# Fitting a minibinder to an oily helical face with polar edges

Leucines, valines, a methionine and a phenylalanine make up much of this site on a Crp/Fnr family transcriptional regulator from unclassified Elusimicrobiota. Right beside them, on the same mostly helical surface, sit arginines, glutamates, serines and an asparagine. The chemical problem is to cover the oily side chains without stranding their polar neighbours away from water.

The designs here form a ranked series of variants of an 86-residue minibinder. Every structure and every verdict on binding comes from computation rather than experiment.

Target sequence: MDLKLLRRIHFLNALPPAELKRIARLAREQDFRAGETIFVKAESGGRMFIVSSGRVRIFTNSSAKKRKTFAYLSPGDFFGEMALVDGHTRSASAQAVEDSRLVVIRKSDFKGLLLSDPKLTFFLLRTVSERLRQANEEIENLLFRNMLGRVSGTLNGLVRRGRKFRGGILLKDHFTQQELADMVGTTREPLSRAISTLRRAQIIDMHHGHYFIRNPRRLSDLCHPIPS

Starting binder: SAEERLFREFQEVFDLLAEQLKNALTPELEPQIALFIYLLVKVAIKHSKDAQRYYDYAERRFKERGIDSPTAKEVLREIRRLAEAA

Predicted complex (target, then binder):
């Protein structure tokens, strides 16, 4: 492979010339047309990929015939790195969304490079760690949004026992955040965050130690599951 | 020196991976992260004259951060073997 092409790839542009030459000897280019499948979920993975040009979509079917896109990858992005883990199958599908050229490296060849080159290995593992951190944050955000729905549902169930007050509903009973957390089936900290969010949004408030539902309609709208 | 630079860069990447090991949200991720930690240590030891310092750092950091799952204990044992064999 041409070293000038490899150096233009973001993942590789910080590497010393010696490491780039090693990659250039082992790498192959492969073209994929728009819509072409690169690999499918659960397929045995023996190759790692770097996008040289074009655009790649990482996705899975989340329910019958529905697709969920996890990422779009641009020139310089790499994927298929989980092929470094023995016995690993593809966790998602990959497809070219436009005419694309990929740098393709066999798993065995790449492992050999990593063992011989600490700079390359540390760079790869730093990149993987950042991706894991970002994925974890996204999961935590989804869990918090689900918590908002659960808390809102619990409060909405209490509205029937409330009374009209200043255009909203004042709940009859006094509840601590711990008591509400127990009703929801959670701990106090996630509940406190959800309550703070609802207060900032002007959906609920407090009046003399009682919860005040300022906007019952918006509260009811949040009780439904997050759209899939 | 090159040795000190290698050790500093190792420490930085190790700490990132150890944090992900501690915070793993699914059972499948923990073994995968442990394999990445093993790879990191193996490569660092291979290119160092003082293998013991890499094991000592890993052990200390796991202890300091309360990382003591069965997977974490297993990878620490494998790291110890790498350092002893060096």

Each mutant was built from, and compared with, the best design so far, called the parent. All edits were to the binder, and every residue named here with a number above 80 belongs to the target.

## Around target Phe122 and Pro118

The first mutant, Glu9Phe, replaced a helix 1 glutamate that lay against target Phe122. With this edit introduced, predicted binding was far looser. No reliable bound arrangement emerged, so the contacts offered no explanation. An aromatic neighbour was evidently not reason enough to add another ring.

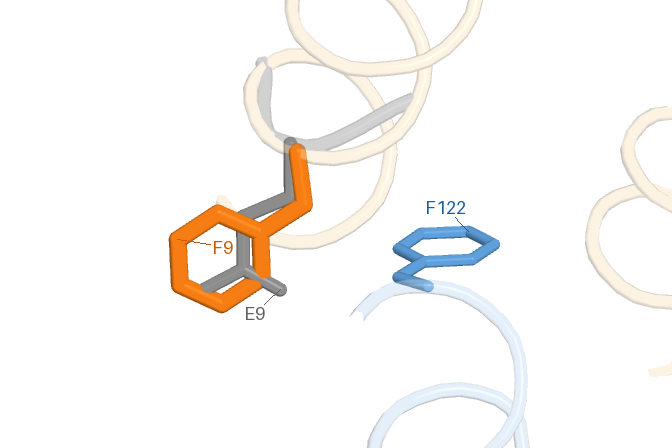
Glu9Phe is overlaid on the parent's pose beside target Phe122, with the old side chain gray, the new one orange and target residues blue. In every panel, a dashed line is a polar contact in that particular model; only those that persist from model to model count as bonds in the text.

Phe10Tyr + Leu40Trp + Val43Tyr enlarged three hydrophobic residues. Binder Phe10 had touched target Phe122, Leu40 had met Phe122 and Leu125, and Val43 had nestled among Leu115, Pro118 and Thr121. As I read the prediction, this was a large loss for binding. The binder could not be placed with confidence. Crowding seems plausible, though no single edit can be blamed.

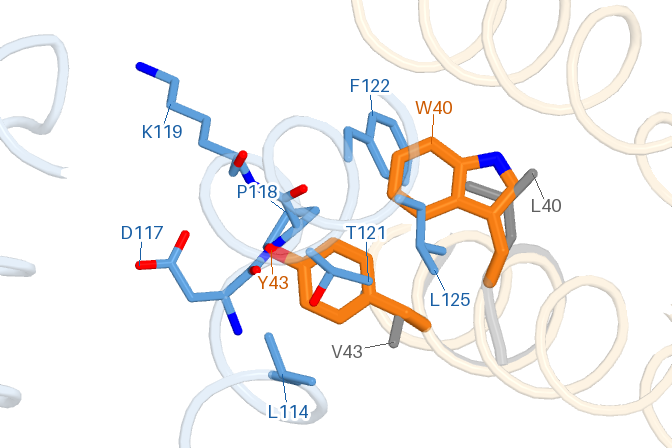
Val43Tyr and Leu40Trp are overlaid on the parent's pose near target Pro118, Thr121, Phe122 and Leu125.

Val43His changed only the helix 2 valine facing target Leu115, Pro118 and Thr121. Relative to the parent, it made the modelled interaction much weaker. There was no dependable pose to inspect, but a larger, polar ring probably suited this niche less well than a compact hydrocarbon.

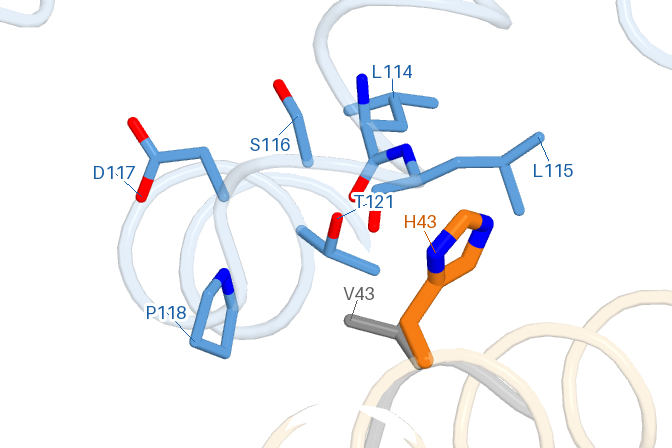
Val43His is overlaid on the parent's pose among target Leu115, Pro118 and Thr121.

## Helix 2 and its neighbours

Leu39Ser altered a residue that only grazed target Leu114, Leu115 and Thr121. The calculation suggested far poorer binding, and left the binder's position uncertain. Despite its light contact, the leucine may have sheltered nearby hydrophobic packing or steadied the helix, jobs that serine does poorly.

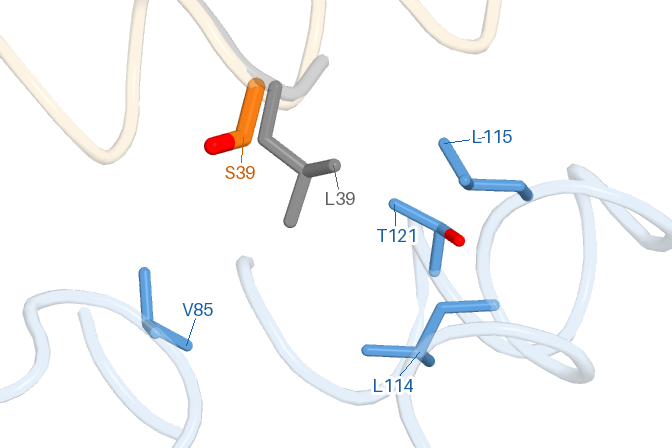
Leu39Ser is shown with target Val85, Leu114, Leu115 and Thr121.

Next came Leu25Arg + Phe36Tyr + Lys46Arg. The binder's loop residue Leu25 had rested on target Asn136 and Ile139, Phe36 had sat among Met82, Val85, Leu125 and Val128, and Lys46 had brushed Leu115. With these edits in place, predicted binding held about steady, and the parent was kept.

Binder Arg25 touched Asn136 and formed a salt bridge with Glu140, Tyr36 kept the old ring's partners, and Arg46 lay against Leu115 and hydrogen-bonded to its backbone. The new polar contacts may have only repaid the cost of shedding water.

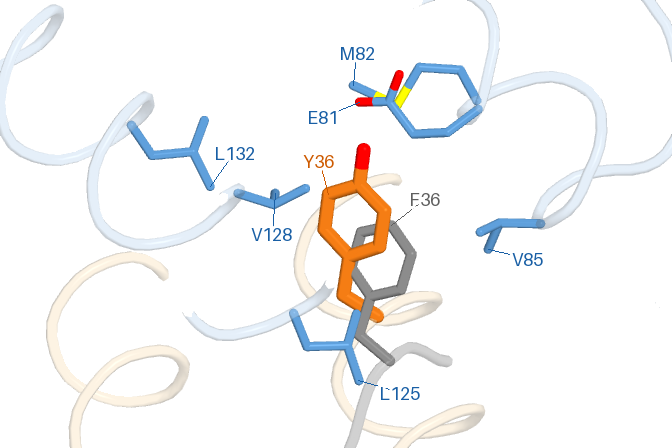
Phe36Tyr is shown among target Met82, Val85, Leu125 and Val128.

Leu6Lys + Leu16Phe + Val43Ala involved both interface helices. Binder Leu6 had touched target Pro118 and Phe122, Leu16 had made a backbone hydrogen bond to Ser129, and Val43 had occupied its niche by Pro118. To my eye, the computed result was a heavy loss for binding. No convincing complex formed, perhaps because positions 6 and 43 both gave up hydrophobic surface, although the edits cannot be separated.

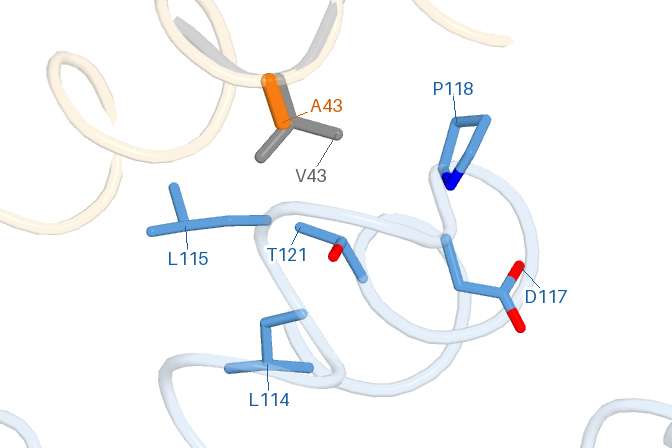
Val43Ala is overlaid on the parent's pose near target Leu115, Pro118 and Thr121.

Phe10Ile + Leu39Phe + Val43Ala changed the ring against target Phe122, the leucine skimming Leu114, and the valine by Pro118. Compared with the parent, the predicted interaction was much weaker, with no trustworthy pose. All the replacements were nonpolar, which suggests that shape mattered as well as oiliness.

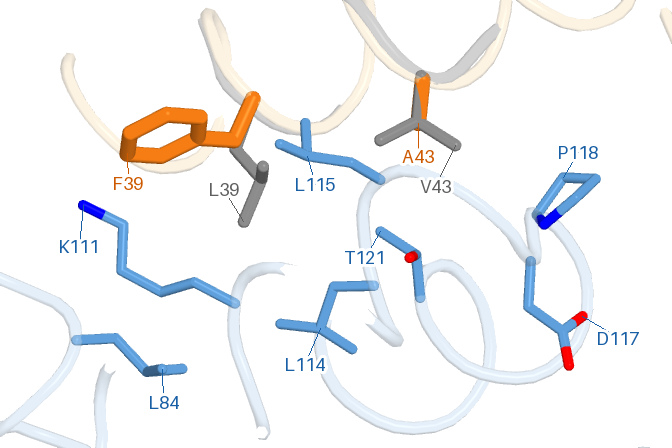
Val43Ala and Leu39Phe are overlaid on the parent's pose near target Leu84, Leu114, Leu115, Pro118 and Thr121.

In Leu17Tyr + Leu39Val + Lys46Ser, binder Leu17 had leaned on target Ser129, while Leu39 and Lys46 had lightly touched the area around Leu115. Modelling suggested essentially unchanged binding, so the edits were not carried forward.

Binder Tyr17 contacted Leu125 and Ser129 and hydrogen-bonded to their backbones, while Val39 and Ser46 made no lasting target contact. Binder Leu16 lost its hydrogen bond, and Ile33 and Lys42 their packing, so gains and losses may have cancelled. Valine's acceptance at position 39, where serine had fared badly, hints that nonpolar character counted more there than direct contact.

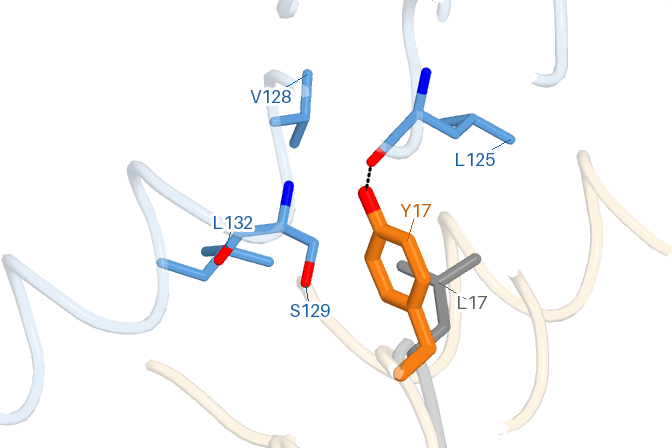
Leu17Tyr is shown with target Leu125, Val128, Ser129 and Leu132.

His47Leu replaced a helix 2 histidine that rested against target Ser116 and Pro118. Once it was introduced, expected binding became far looser. The model settled on no clear pose. Histidine's flat, polar ring may suit this end of a target helix, where leucine's side chain could offer no hydrogen bond.

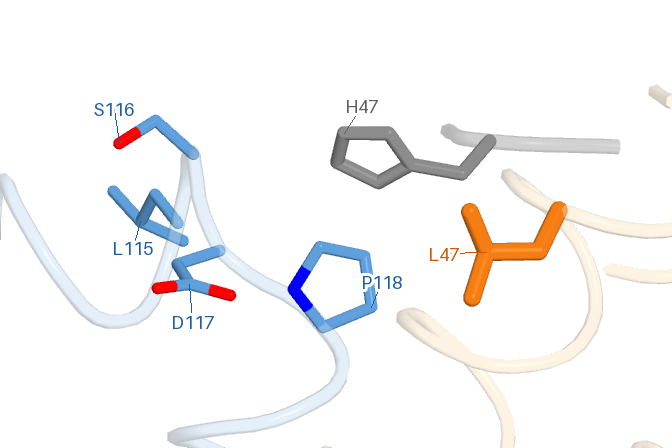
His47Leu is shown beside target Leu115, Ser116, Asp117 and Pro118.

Leu40Glu put an acid where leucine had met target Phe122 and Leu125. I read the prediction as a major loss for binding. No credible complex was found, probably because burying a charge against hydrocarbon strips away its water and supplies no replacement partner.

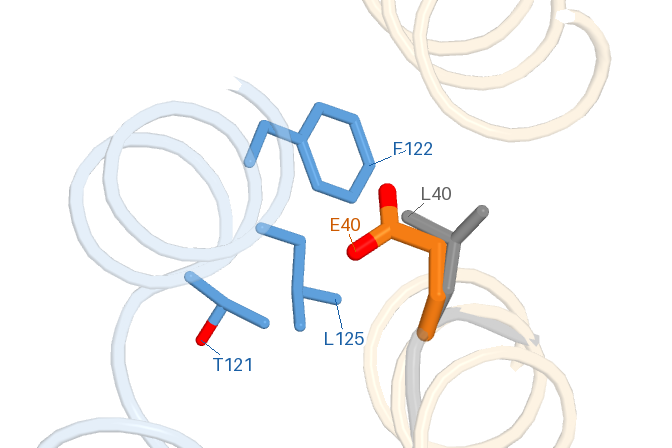
Leu40Glu is overlaid on the parent's pose by target Thr121, Phe122 and Leu125.

Leu6Ala + Glu12Leu + Leu40Gly changed two leucines touching target Phe122 and a glutamate salt-bridged to Arg126. Against the parent, the computed interaction was far weaker, and its geometry was unresolved. Reduced packing, the missing charge pair and glycine's tendency to loosen helices could each have contributed.

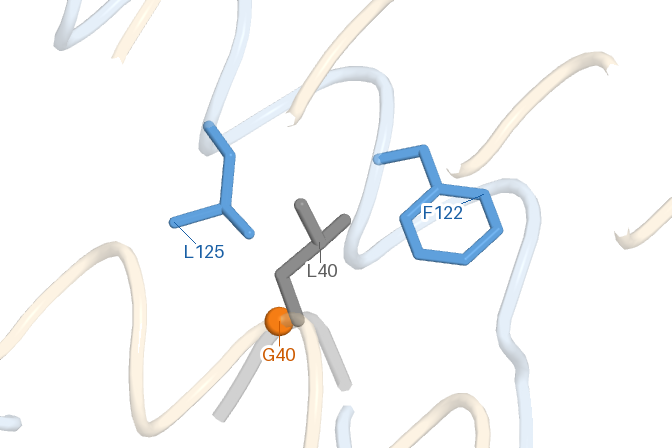
Leu40Gly is shown with target Phe122 and Leu125.

## The flanks at target Val85 and Arg126

Leu35Phe, still made on the starting design, changed a helix 2 leucine that touched target Val85. The calculation pointed to far better binding, and this mutant became the parent. Binder Phe35 kept Val85 and also reached Leu84, while binder Asn23 gained a backbone hydrogen bond to Asn136. The broader ring likely covered hydrophobic surface that leucine had left exposed.

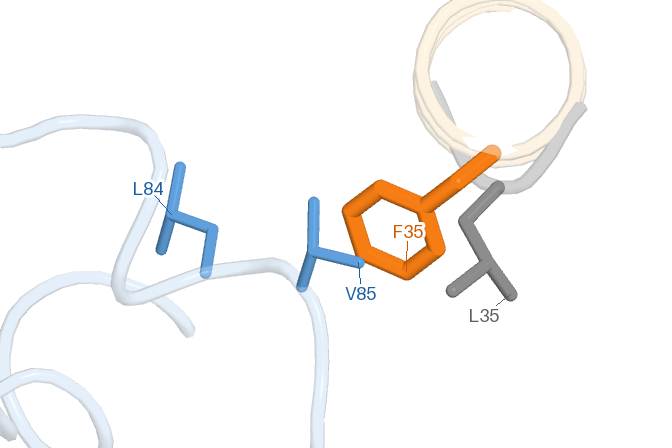
Leu35Phe is shown beside target Leu84 and Val85.

Val13Glu replaced a helix 1 valine lying against target Phe122, Leu125 and Arg126. With glutamate introduced, modelled binding was much looser.

Binder Glu13 formed a salt bridge with Arg126 and a hydrogen bond to its backbone, and still touched Phe122, but it let go of Leu125. Hydrogen bonds from binder Leu16, Asn23 and His47 also disappeared. The charge pair apparently could not pay for bringing an acid into the oily patch.

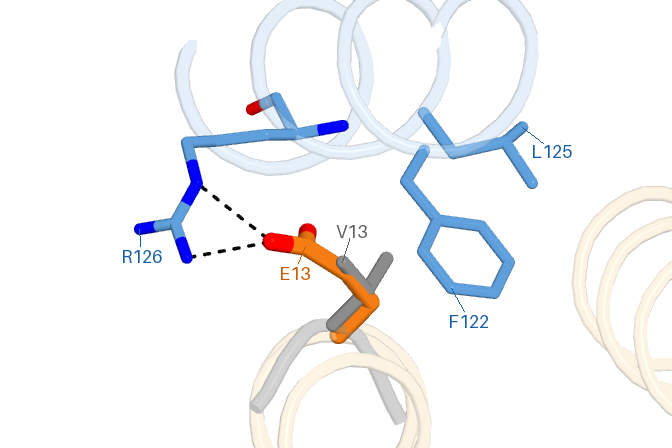
Val13Glu is shown with target Phe122, Leu125 and Arg126.

Leu25Thr + Phe35Trp + Lys42Met followed. In this parent, Leu25 had touched target Asn136, Ile139 and Glu140, with a backbone hydrogen bond to Asn136. Binder Phe35 had covered Leu84 and Val85, and Lys42 had met Leu115. The way I see it, this was a large predicted loss for binding.

Binder Thr25 had no stable contact, Trp35 retained only Val85, and Met42 stayed on Leu115. Binder Gln20 gained a hydrogen bond to Asn136, but Asn23 and His47 lost theirs. The released loop, a poorer fit for the bigger ring, or both could have been responsible.

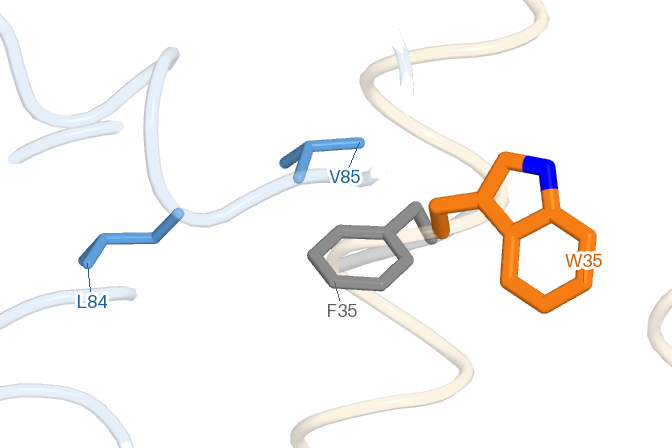
Phe35Trp is shown beside target Leu84 and Val85.

## Along the target helix near Ser129 and Leu132

Ile33Ala shortened a helix 2 side chain that pressed on target Leu132. Relative to the parent, it made the predicted interaction stronger, and it was carried forward with Phe35.

Binder Ala33 scarcely reached Leu132, but Leu29 now met Ala135 and Asn136, and Lys46 settled against Leu115. Hydrogen bonds from binder Leu16 and His47 were lost. Removing bulk may have let neighbouring parts of the binder sit closer.

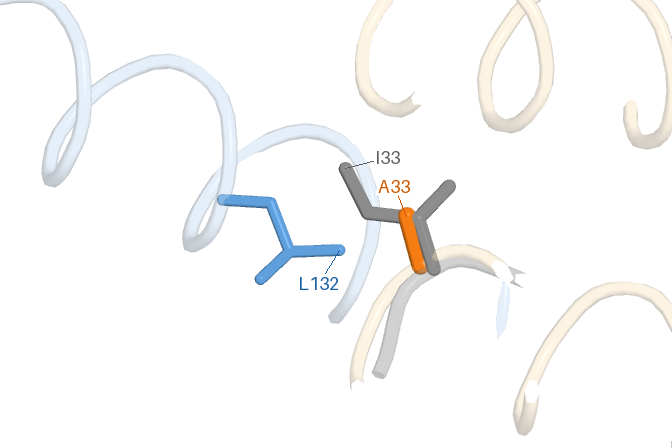
Ile33Ala is shown next to target Leu132.

In Leu16Glu + Pro31Arg + Thr71Arg, binder Leu16 had only skimmed target Arg126 and Ser129. Neither Pro31 in helix 2 nor Thr71 in helix 4 had held a target contact. Modelling suggested better binding, and all three edits entered the parent.

Binder Glu16 made a salt bridge with Arg126 and a backbone hydrogen bond to Ser129, and Gln32 gained contact with Leu132. Neither new arginine engaged the target steadily. Unlike position 13, position 16 could supply a charge without sacrificing much packing. That is an appealing explanation, but the edit was never tested alone, and the arginines may have acted through the fold.

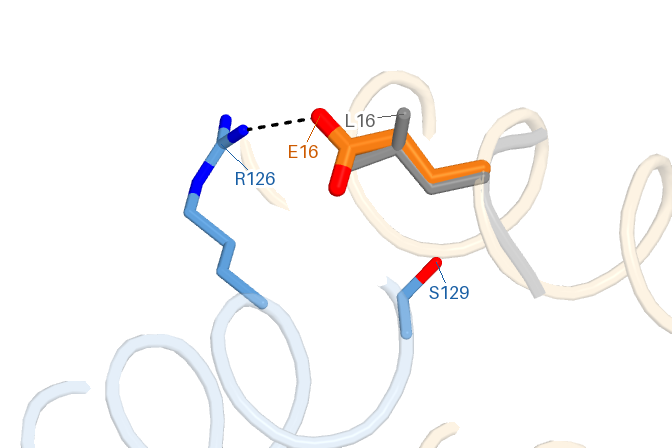
Leu16Glu is shown with target Arg126 and Ser129.

Leu17Val + Gln20Asn + His47Leu altered three contact residues. Binder Leu17 had touched target Leu125 and Ser129. Gln20 had stretched along Ser129, Leu132 and Arg133, hydrogen-bonding to the Arg133 backbone, and His47 had met Ser116 and Pro118 while bonding to the Leu115 backbone. With these edits introduced, predicted binding was looser, and the parent stayed.

Binder Val17 hardly reached its old partners. Asn20 kept Leu132 but hydrogen-bonded to Ser129 instead of Arg133, and Leu47 retained only Pro118. Binder Leu6 also lost Pro118, and Lys46 lost Leu115. His47Leu is a suspect given its earlier result, though shorter reach at positions 17 and 20 may have contributed.

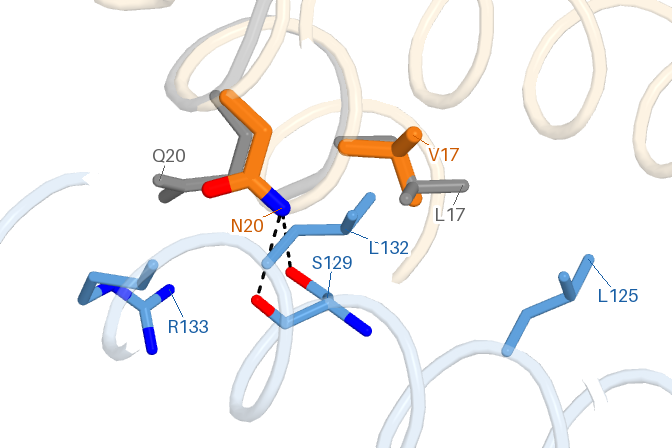
Gln20Asn and Leu17Val are shown with target Leu125, Ser129, Leu132 and Arg133.

## The whole interface

The best design overall was Leu16Glu + Pro31Arg + Ile33Ala + Leu35Phe + Thr71Arg. It ranked far above the start, and its interface was predicted with confidence.

Final binder: SAEERLFREFQEVFDELAEQLKNALTPELERQAAFFIYLLVKVAIKHSKDAQRYYDYAERRFKERGIDSPRAKEVLREIRRLAEAA

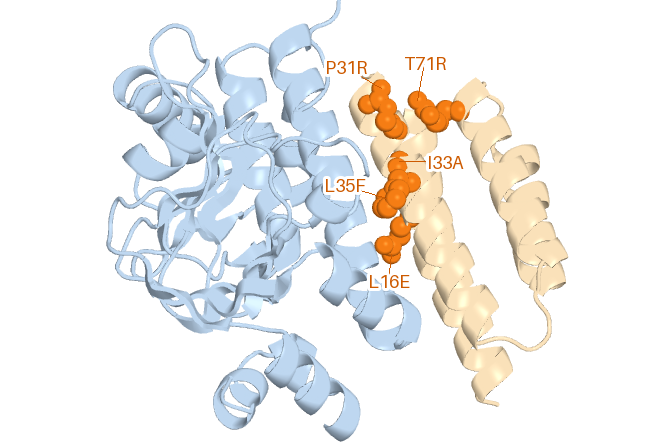
The final complex is shown with the target pale blue, the binder pale orange and the side chains that differ from the start as orange spheres.

The predictions favor a closely fitted hydrophobic centre, with binder Leu6, Val13 and Leu40 around target Phe122, a compact Val43 by Pro118, and an aromatic ring at position 36. Phenylalanine at position 35, spanning target Leu84 and Val85, had the clearest individual support. They also favor a small residue at position 33 and, more tentatively, an aliphatic one at 39.

Around that centre, the preferred design placed binder Glu12 and Glu16 by target Arg126, Gln20 and His47 within hydrogen-bonding reach of the target backbone, and Leu25 and Leu29 against Ile139. The predictions argue against acids at binder positions 13 and 40, serine at 39, histidine at 43, phenylalanine at 9 and leucine at 47. They favor keeping charged partners at the rim, where these need not displace hydrophobic packing.